The surface this nanobody covers is a patch of loops and neighbouring strand segments on a molybdopterin-binding oxidoreductase domain protein from Weeksellaceae, where acidic, basic and aromatic side chains lie close together. Nothing here comes from a binding experiment: structures and outcomes alike are computed predictions.

Target sequence: MKKIQILIFLFVFSSAFSQSDFKLKVSGDVLHPLEFTLSDLSKLKHKNASLKDKDGNTHIYSGIALQDILLKAGVPSGKELHGENLSKYLLVKCTDGYQVLFSLAELDPSIADKNIIIADSVDGKPLPDAKGPLRIVAEGEKKPARSPYQVAALVIGKINK

Starting nanobody: EVQLVESGGGLVQPGRSLTLSCAASGFIEDLPTTGWYRQAPGKQRELVAAIGYTRIKYADSVKGRFTISRDNAKNSIYLQMNSLRPEDTALYYCAARDFNYEEQYWGQGTQVTVSS

Predicted starting complex, target first:
Amino acid sequence: MKKIQILIFLFVFSSAFSQSDFKLKVSGDVLHPLEFTLSDLSKLKHKNASLKDKDGNTHIYSGIALQDILLKAGVPSGKELHGENLSKYLLVKCTDGYQVLFSLAELDPSIADKNIIIADSVDGKPLPDAKGPLRIVAEGEKKPARSPYQVAALVIGKINK
Amino acid sequence: EVQLVESGGGLVQPGRSLTLSCAASGFIEDLPTTGWYRQAPGKQRELVAAIGYTRIKYADSVKGRFTISRDNAKNSIYLQMNSLRPEDTALYYCAARDFNYEEQYWGQGTQVTVSS
Repeated sequence: MKKIQILIFLFVFSSAFSQSDFKLKVSGDVLHPLEFTLSDLSKLKHKNASLKDKDGNTHIYSGIALQDILLKAGVPSGKELHGENLSKYLLVKCTDGYQVLFSLAELDPSIADKNIIIADSVDGKPLPDAKGPLRIVAEGEKKPARSPYQVAALVIGKINK
Repeated sequence: EVQLVESGGGLVQPGRSLTLSCAASGFIEDLPTTGWYRQAPGKQRELVAAIGYTRIKYADSVKGRFTISRDNAKNSIYLQMNSLRPEDTALYYCAARDFNYEEQYWGQGTQVTVSS
């Protein structure tokens, strides 16, 4: 048992000193482009969302409601989410080029009853390094294809002209 | 489950070229992204290059020198590394993203050492 303790100690120490200058960028069709450090995000209101892993075990993620990030960027919401604003979307970009899309409507609690967060922790701990630092958790979907890890940017767009 | 096996690492002189190969046990064309990561001593693992259905992404530090490609018939991805520098010295990992439960698959790594 003592052998494992030494390895864990070294790993934790290395992680603390190798923290990158990560920033989540929020851009595109927004009033206020934003960049968040992990410290900035940790100070925002968190809520829980759950996902099952491949073995059927439920894990509790904690993070910021995705809509709350968009509100800070000045994205249309509530009564403003009508007309042409209904054709707007959020594109989630991951570090490896994976991308997924959400409509503004499905993120807005005035229109949809969905729990979609950008998470910085799972089961009370930071995300594993390989999946971190941020993950989208779109609770309640049959497959987690829209709950991607390694989120790097949020881009607001609109369909066509 | 997807298993990934890297090959092609080694010791090379600066300015030379190397090709890394990654053979997969599953169909890589069914995976949203596959790619190469590297980890140098004392540093975090970083993306080098990734290839998806329609997009290719490179780290800024390797653009113009490295080329990723995929051969679906051989179920493999490749990393052509030209104009190698000592700073490219690292353990190189093949990796894949799978949208089923957002799984990650990693190879065991192949060492690339660029030294005189």

Residues are numbered sequentially along each chain, not by an antibody scheme. Each trial changes the best design so far, called the parent.

In the first trial, lysine in place of Arg97, in the binder's CDR3, yields a much looser predicted binder. The arginine forms a salt bridge with target Asp96, rests against Cys94, Tyr98 and Tyr149, and hydrogen-bonds to the Tyr149 backbone. With lysine, the nanobody cannot be placed reliably. Positive charge alone therefore seems insufficient, and arginine's flat, hydrogen-bonding guanidinium group probably matters.

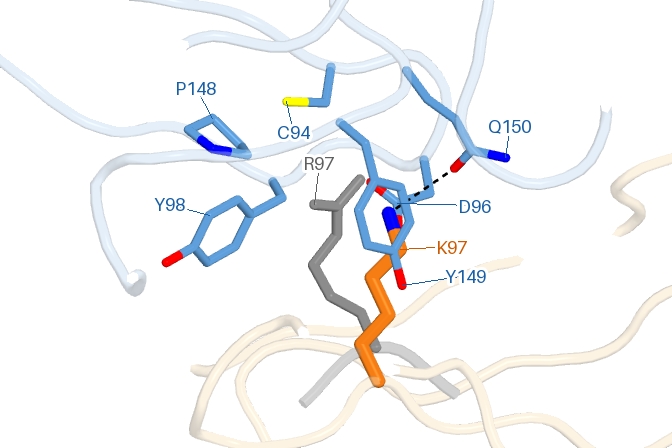
Lysine (orange) in place of binder Arg97 (gray), with target residues including Asp96, Tyr98 and Tyr149 in blue. Each close-up shows one of several predicted models, with close polar atoms joined by dashes; the text goes by what most predictions agree on, which may be fewer bonds.

Judged against the parent, aspartate in place of Glu103 in CDR3 confers diminished predicted binding. The glutamate lies against target Lys54, and its backbone hydrogen-bonds to target Tyr149. The shorter aspartate forms salt bridges with target Lys54 and Lys131, but the backbone bond disappears and its neighbours in the loop lose packing. The new charge pairs may come at the cost of a well-seated loop.

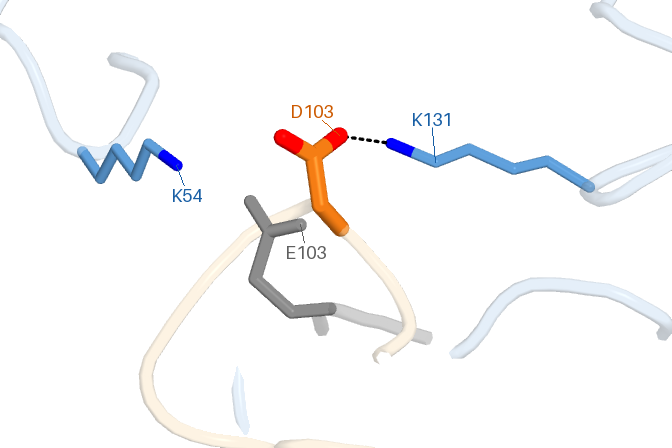
Aspartate in place of Glu103, with target Lys54 and Lys131.

With asparagine in place of Ala50 in CDR2, the binder is expected to show a large loss in affinity. The alanine sits against target Asp96, whereas the variant has no dependable binding arrangement. There is probably little room here for more than a methyl group.

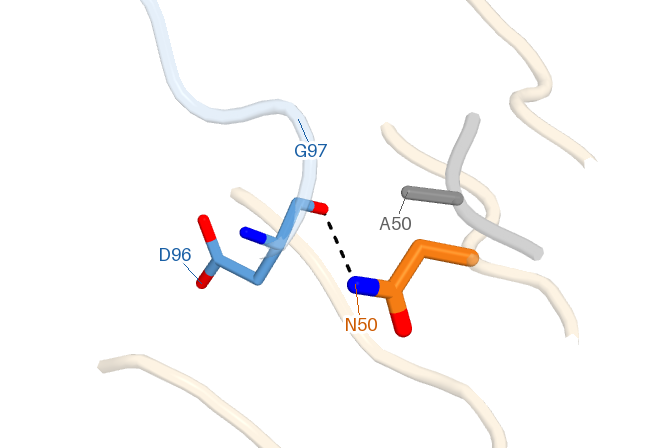
Asparagine in place of Ala50, with target Asp96 and Gly97.

With arginine in place of Lys57 in CDR2, the modelled complex seems more loosely bound. Lysine donates a hydrogen bond to the backbone of target Thr95, while arginine only grazes target Asp96 and Gly97. Packing on target Gln99, Ala145 and Asp53 also goes, suggesting that the bulkier group disturbs the wider fit.

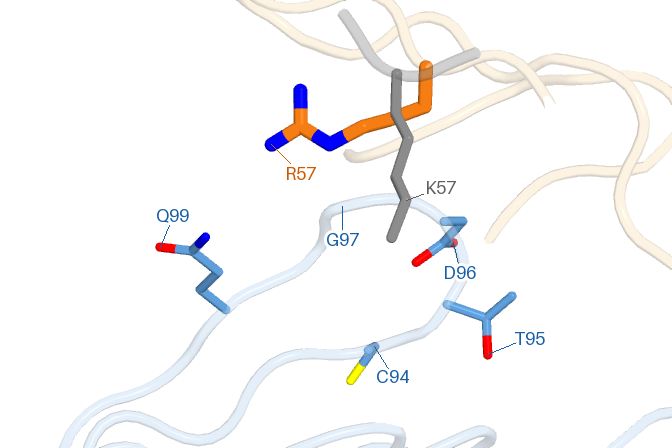
Arginine in place of Lys57, with target Thr95, Asp96 and Gly97.

Valine in place of the same Lys57 is predicted to be favorable. It trades the hydrogen bond for packing against target Asp96, and binder Arg55 gains a hydrogen bond to target Gln99. A compact side chain appears to suit this spot better than either long, basic one. The Val57 design becomes the parent.

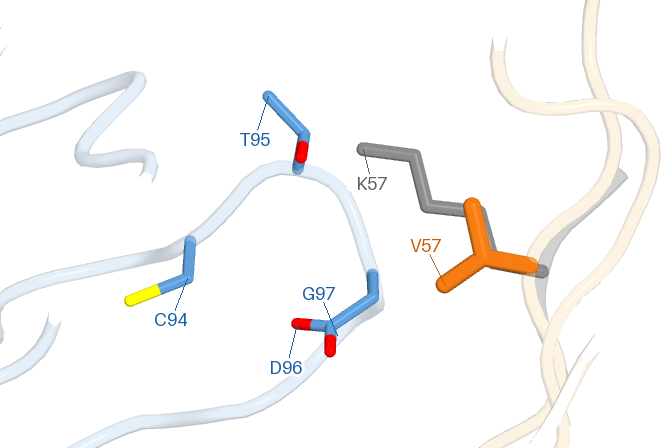
Valine in place of Lys57, with target Thr95, Asp96 and Gly97.

Alanine in place of Gly52 in CDR2 and glutamate in place of Asn100 in CDR3, applied together, yield a tighter predicted binder. Alanine meets target Gly97, where glycine has no lasting contact. Glutamate forms a salt bridge with target Lys143, which asparagine merely brushes. Elsewhere, binder Glu103 pairs with target Lys131, although some contacts go, including the new Arg55 hydrogen bond. This trial cannot divide the credit, and both changes are carried forward.

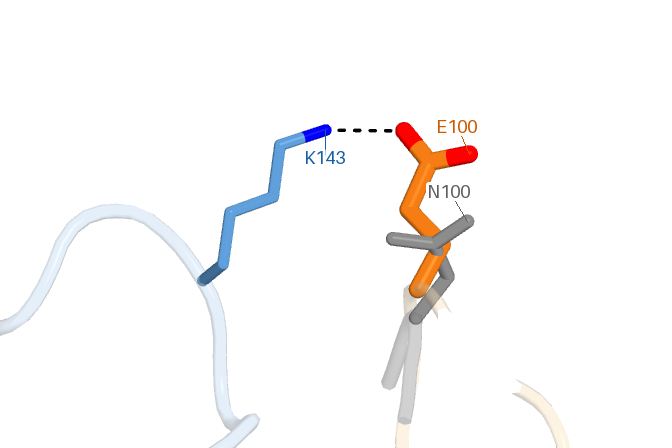
Glutamate in place of Asn100, with target Lys143.

Compared with this parent, aspartate in place of Arg97 with tyrosine in place of Glu102 confers greatly diminished predicted binding. In the parent, Glu102 of CDR3 rests on target Pro144, Pro148 and Tyr149 and hydrogen-bonds to Lys131 and Tyr149. The variant finds no reliable position. An acid facing target Asp96 is a likely cause, though the tyrosine may contribute.

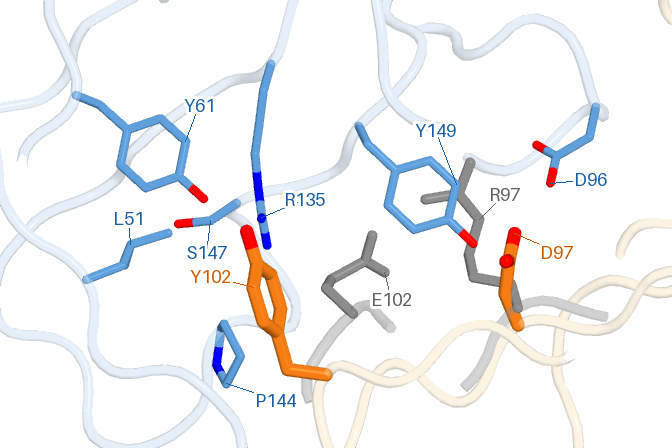
Aspartate in place of Arg97 and tyrosine in place of Glu102, laid onto the parent's pose, with target Asp96, Arg135 and Tyr149.

With isoleucine in place of Glu102, the binder is expected to show about the same affinity as the parent. The glutamate's hydrogen bonds give way to packing on target Tyr98, Ala145 and Pro148. Several contacts with target Tyr149 vanish, while binder Glu1 gains a salt bridge to target Lys54. Gains and losses apparently cancel, and the parent keeps Glu102.

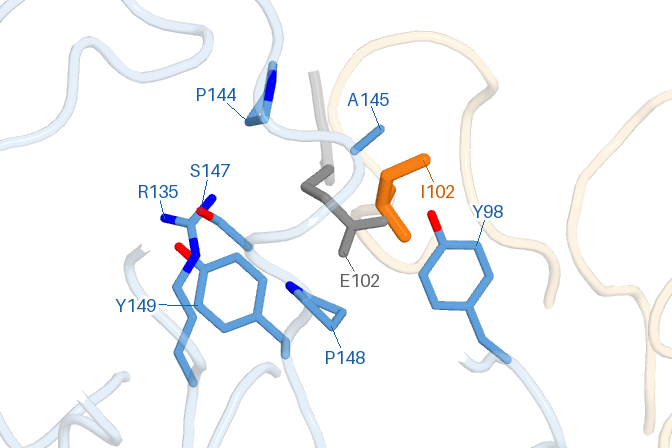
Isoleucine in place of Glu102, with target Tyr98, Ala145, Pro148 and Tyr149.

With glutamate in place of Phe99 in CDR3, the modelled complex seems more tightly bound. The phenylalanine has no steady partner in the parent, whereas glutamate lies against target Tyr98. Binder Arg97 regains target Cys94, but binder Pro32, Thr33 and Glu102 each give up a contact, so the contacts alone do not explain the gain. Added negative charge may suit the lysines around this site. Glu99 joins the parent.

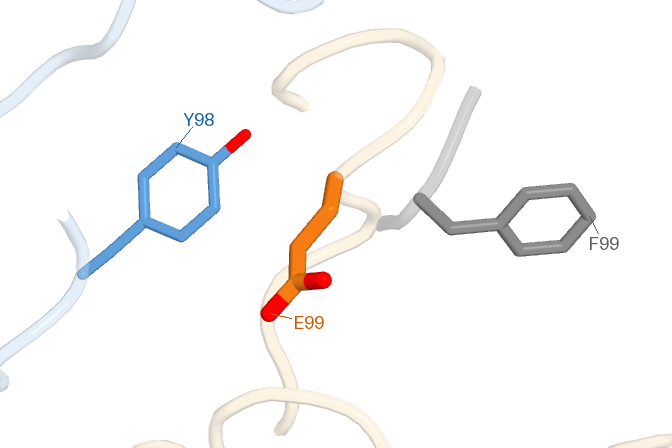
Glutamate in place of Phe99, with target Tyr98.

Glutamine in place of Arg55 in CDR2 is predicted to be unfavorable. Arginine hydrogen-bonds to the backbone of target Gly97 and leans on target Gln99. Glutamine scarcely reaches either, probably because it is shorter.

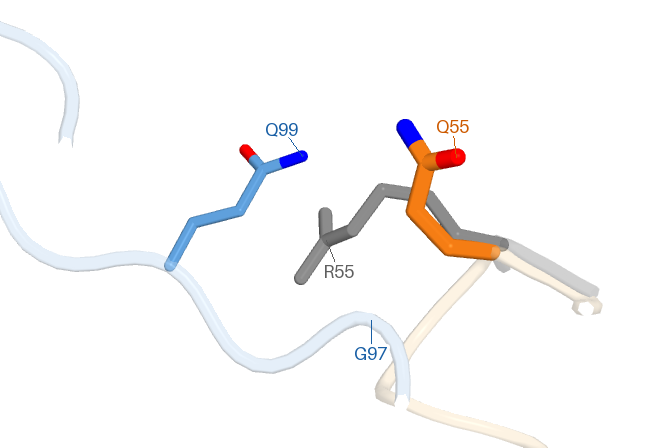
Glutamine in place of Arg55, with target Gly97 and Gln99.

Asparagine in place of Glu100, a return to the starting residue, yields a looser predicted binder. The salt bridge and packing with target Lys143 fade to a glancing touch, and restored CDR1 contacts do not compensate. Because Ala52 stays, this trial isolates Glu100 and supports a real contribution from its charge pair.

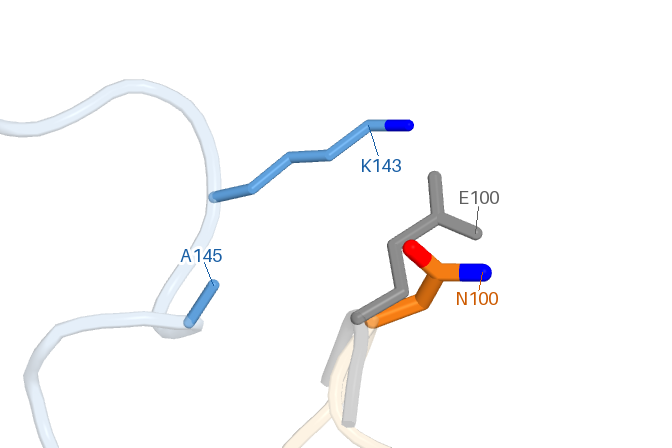
Asparagine in place of Glu100, with target Lys143 and Ala145.

Set against the parent, valine in place of Arg97 with phenylalanine in place of Tyr101 confers far weaker predicted binding. In the parent, Tyr101 of CDR3 rests on target Lys54, and Arg97 pairs with target Asp96. The variant's placement is too uncertain to assign contacts. Loss of the arginine is the likelier cause, given the first trial, but the phenylalanine is not tested alone.

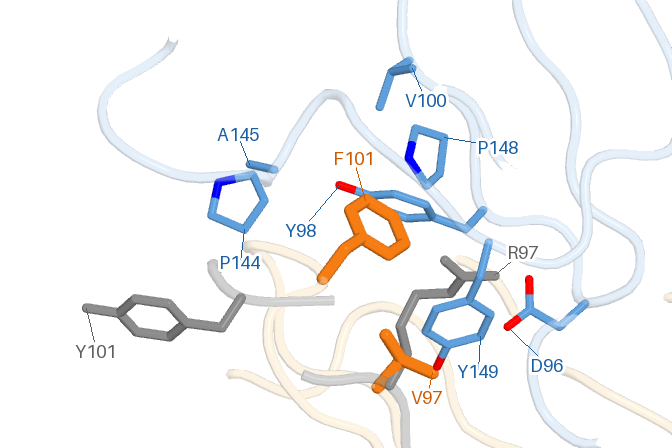
Valine in place of Arg97 and phenylalanine in place of Tyr101, laid onto the parent's pose, with target Asp96, Tyr98, Pro144 and Tyr149.

With arginine in place of Ala52, the binder is expected to roughly match the parent in affinity. Packing at this position moves from target Gly97 to Tyr98, and binder Arg55 takes up packing on Gly97. The site seems to tolerate a long side chain without rewarding it, and Ala52 is retained.

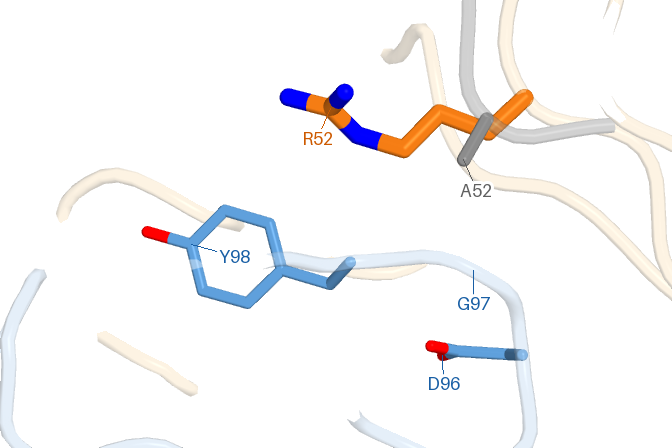
Arginine in place of Ala52, with target Asp96, Gly97 and Tyr98.

With arginine in place of Glu102, the modelled complex seems much more loosely bound. Arginine packs where isoleucine does and adds a hydrogen bond to target Tyr98, but the glutamate's bonds to target Lys131 and Tyr149 are gone. Binder Glu99 also leaves target Tyr98, and Glu100 loses its salt bridge. Since neutral isoleucine is tolerated, positive charge near target Arg135 and Lys143 is a plausible cause.

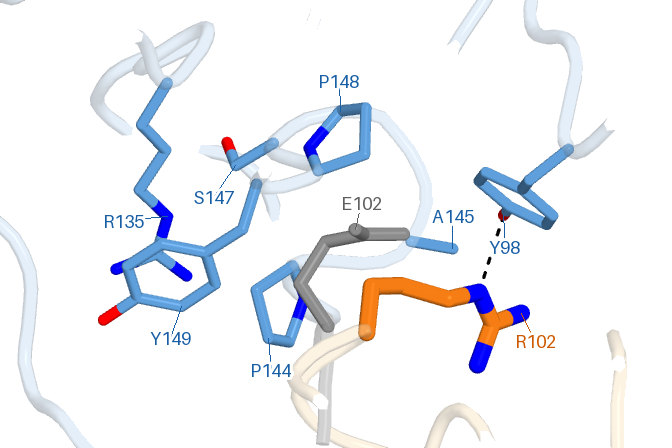
Arginine in place of Glu102, with target Tyr98, Arg135, Ala145 and Pro148.

Arginine in place of both Glu99 and Glu103 is predicted to be strongly unfavorable. Position 99 loses its hold on target Tyr98. Position 103 gives up its salt bridge to target Lys131 and sets a positive charge beside target Lys54, while binder Glu102 loses its hydrogen bonds. Repulsion probably unsettles the loop, although the two changes cannot be separated.

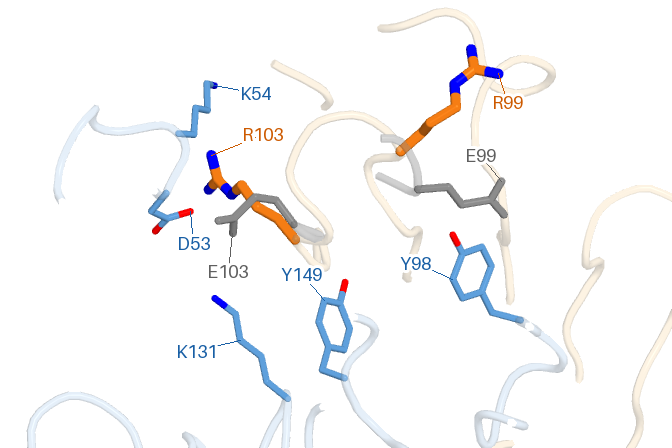
Arginine in place of Glu99 and Glu103, with target Lys54, Tyr98 and Lys131.

Isoleucine in place of Glu100 and leucine in place of Glu102 together yield a looser predicted binder. Isoleucine loses the pairing with target Lys143 and only skims Pro144 and Ala145. Leucine exchanges the glutamate's hydrogen bonds for packing on target Tyr98, Ala145 and Pro148. The earlier single changes point to the missing salt bridge as the main cost, without ruling out a share for leucine.

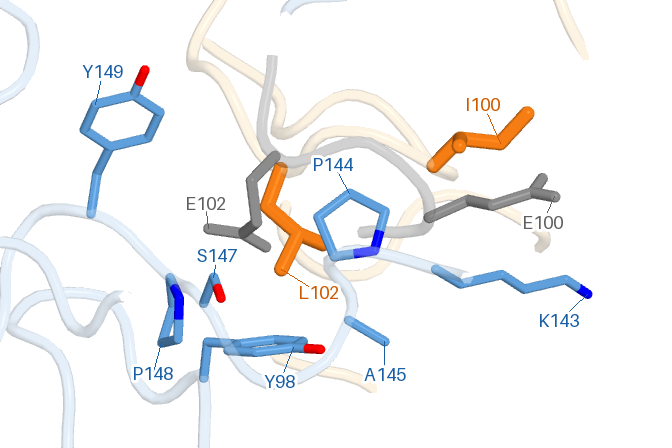
Isoleucine in place of Glu100 and leucine in place of Glu102, with target Tyr98, Lys143, Ala145 and Pro148.

The best design carries alanine in place of Gly52, valine in place of Lys57, and glutamate in place of both Phe99 and Asn100. It is predicted to bind far better than the starting nanobody, and its interface is modelled with confidence.

Final sequence: EVQLVESGGGLVQPGRSLTLSCAASGFIEDLPTTGWYRQAPGKQRELVAAIAYTRIVYADSVKGRFTISRDNAKNSIYLQMNSLRPEDTALYYCAARDEEYEEQYWGQGTQVTVSS

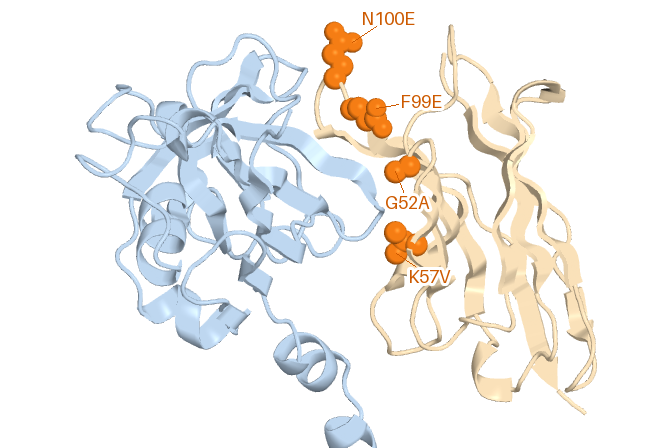
The whole final complex, with the target pale blue, the binder pale orange and the side chains that differ from the start as orange spheres.

The predictions favor a binder built around arginine at position 97, paired with target Asp96 and lying against Tyr98 and Tyr149. Every variant lacking it fares far worse, even the one with lysine. Beyond that arginine they favor an acidic CDR3, with Glu99 against target Tyr98, Glu100 paired with target Lys143, and glutamate rather than aspartate at 103, beside target Lys54 and Lys131. Position 102 accepts either glutamate or isoleucine.

In CDR2 they favor a small alanine at 50, a compact valine at 57, and arginine at 55 to reach the backbone of target Gly97, while 52 accommodates alanine or arginine. The changes to avoid are replacing Arg97, adding bulk at 50, shortening 55 or 103, putting a long basic side chain at 57, neutralizing 100, and bringing arginine into the acidic stretch of CDR3.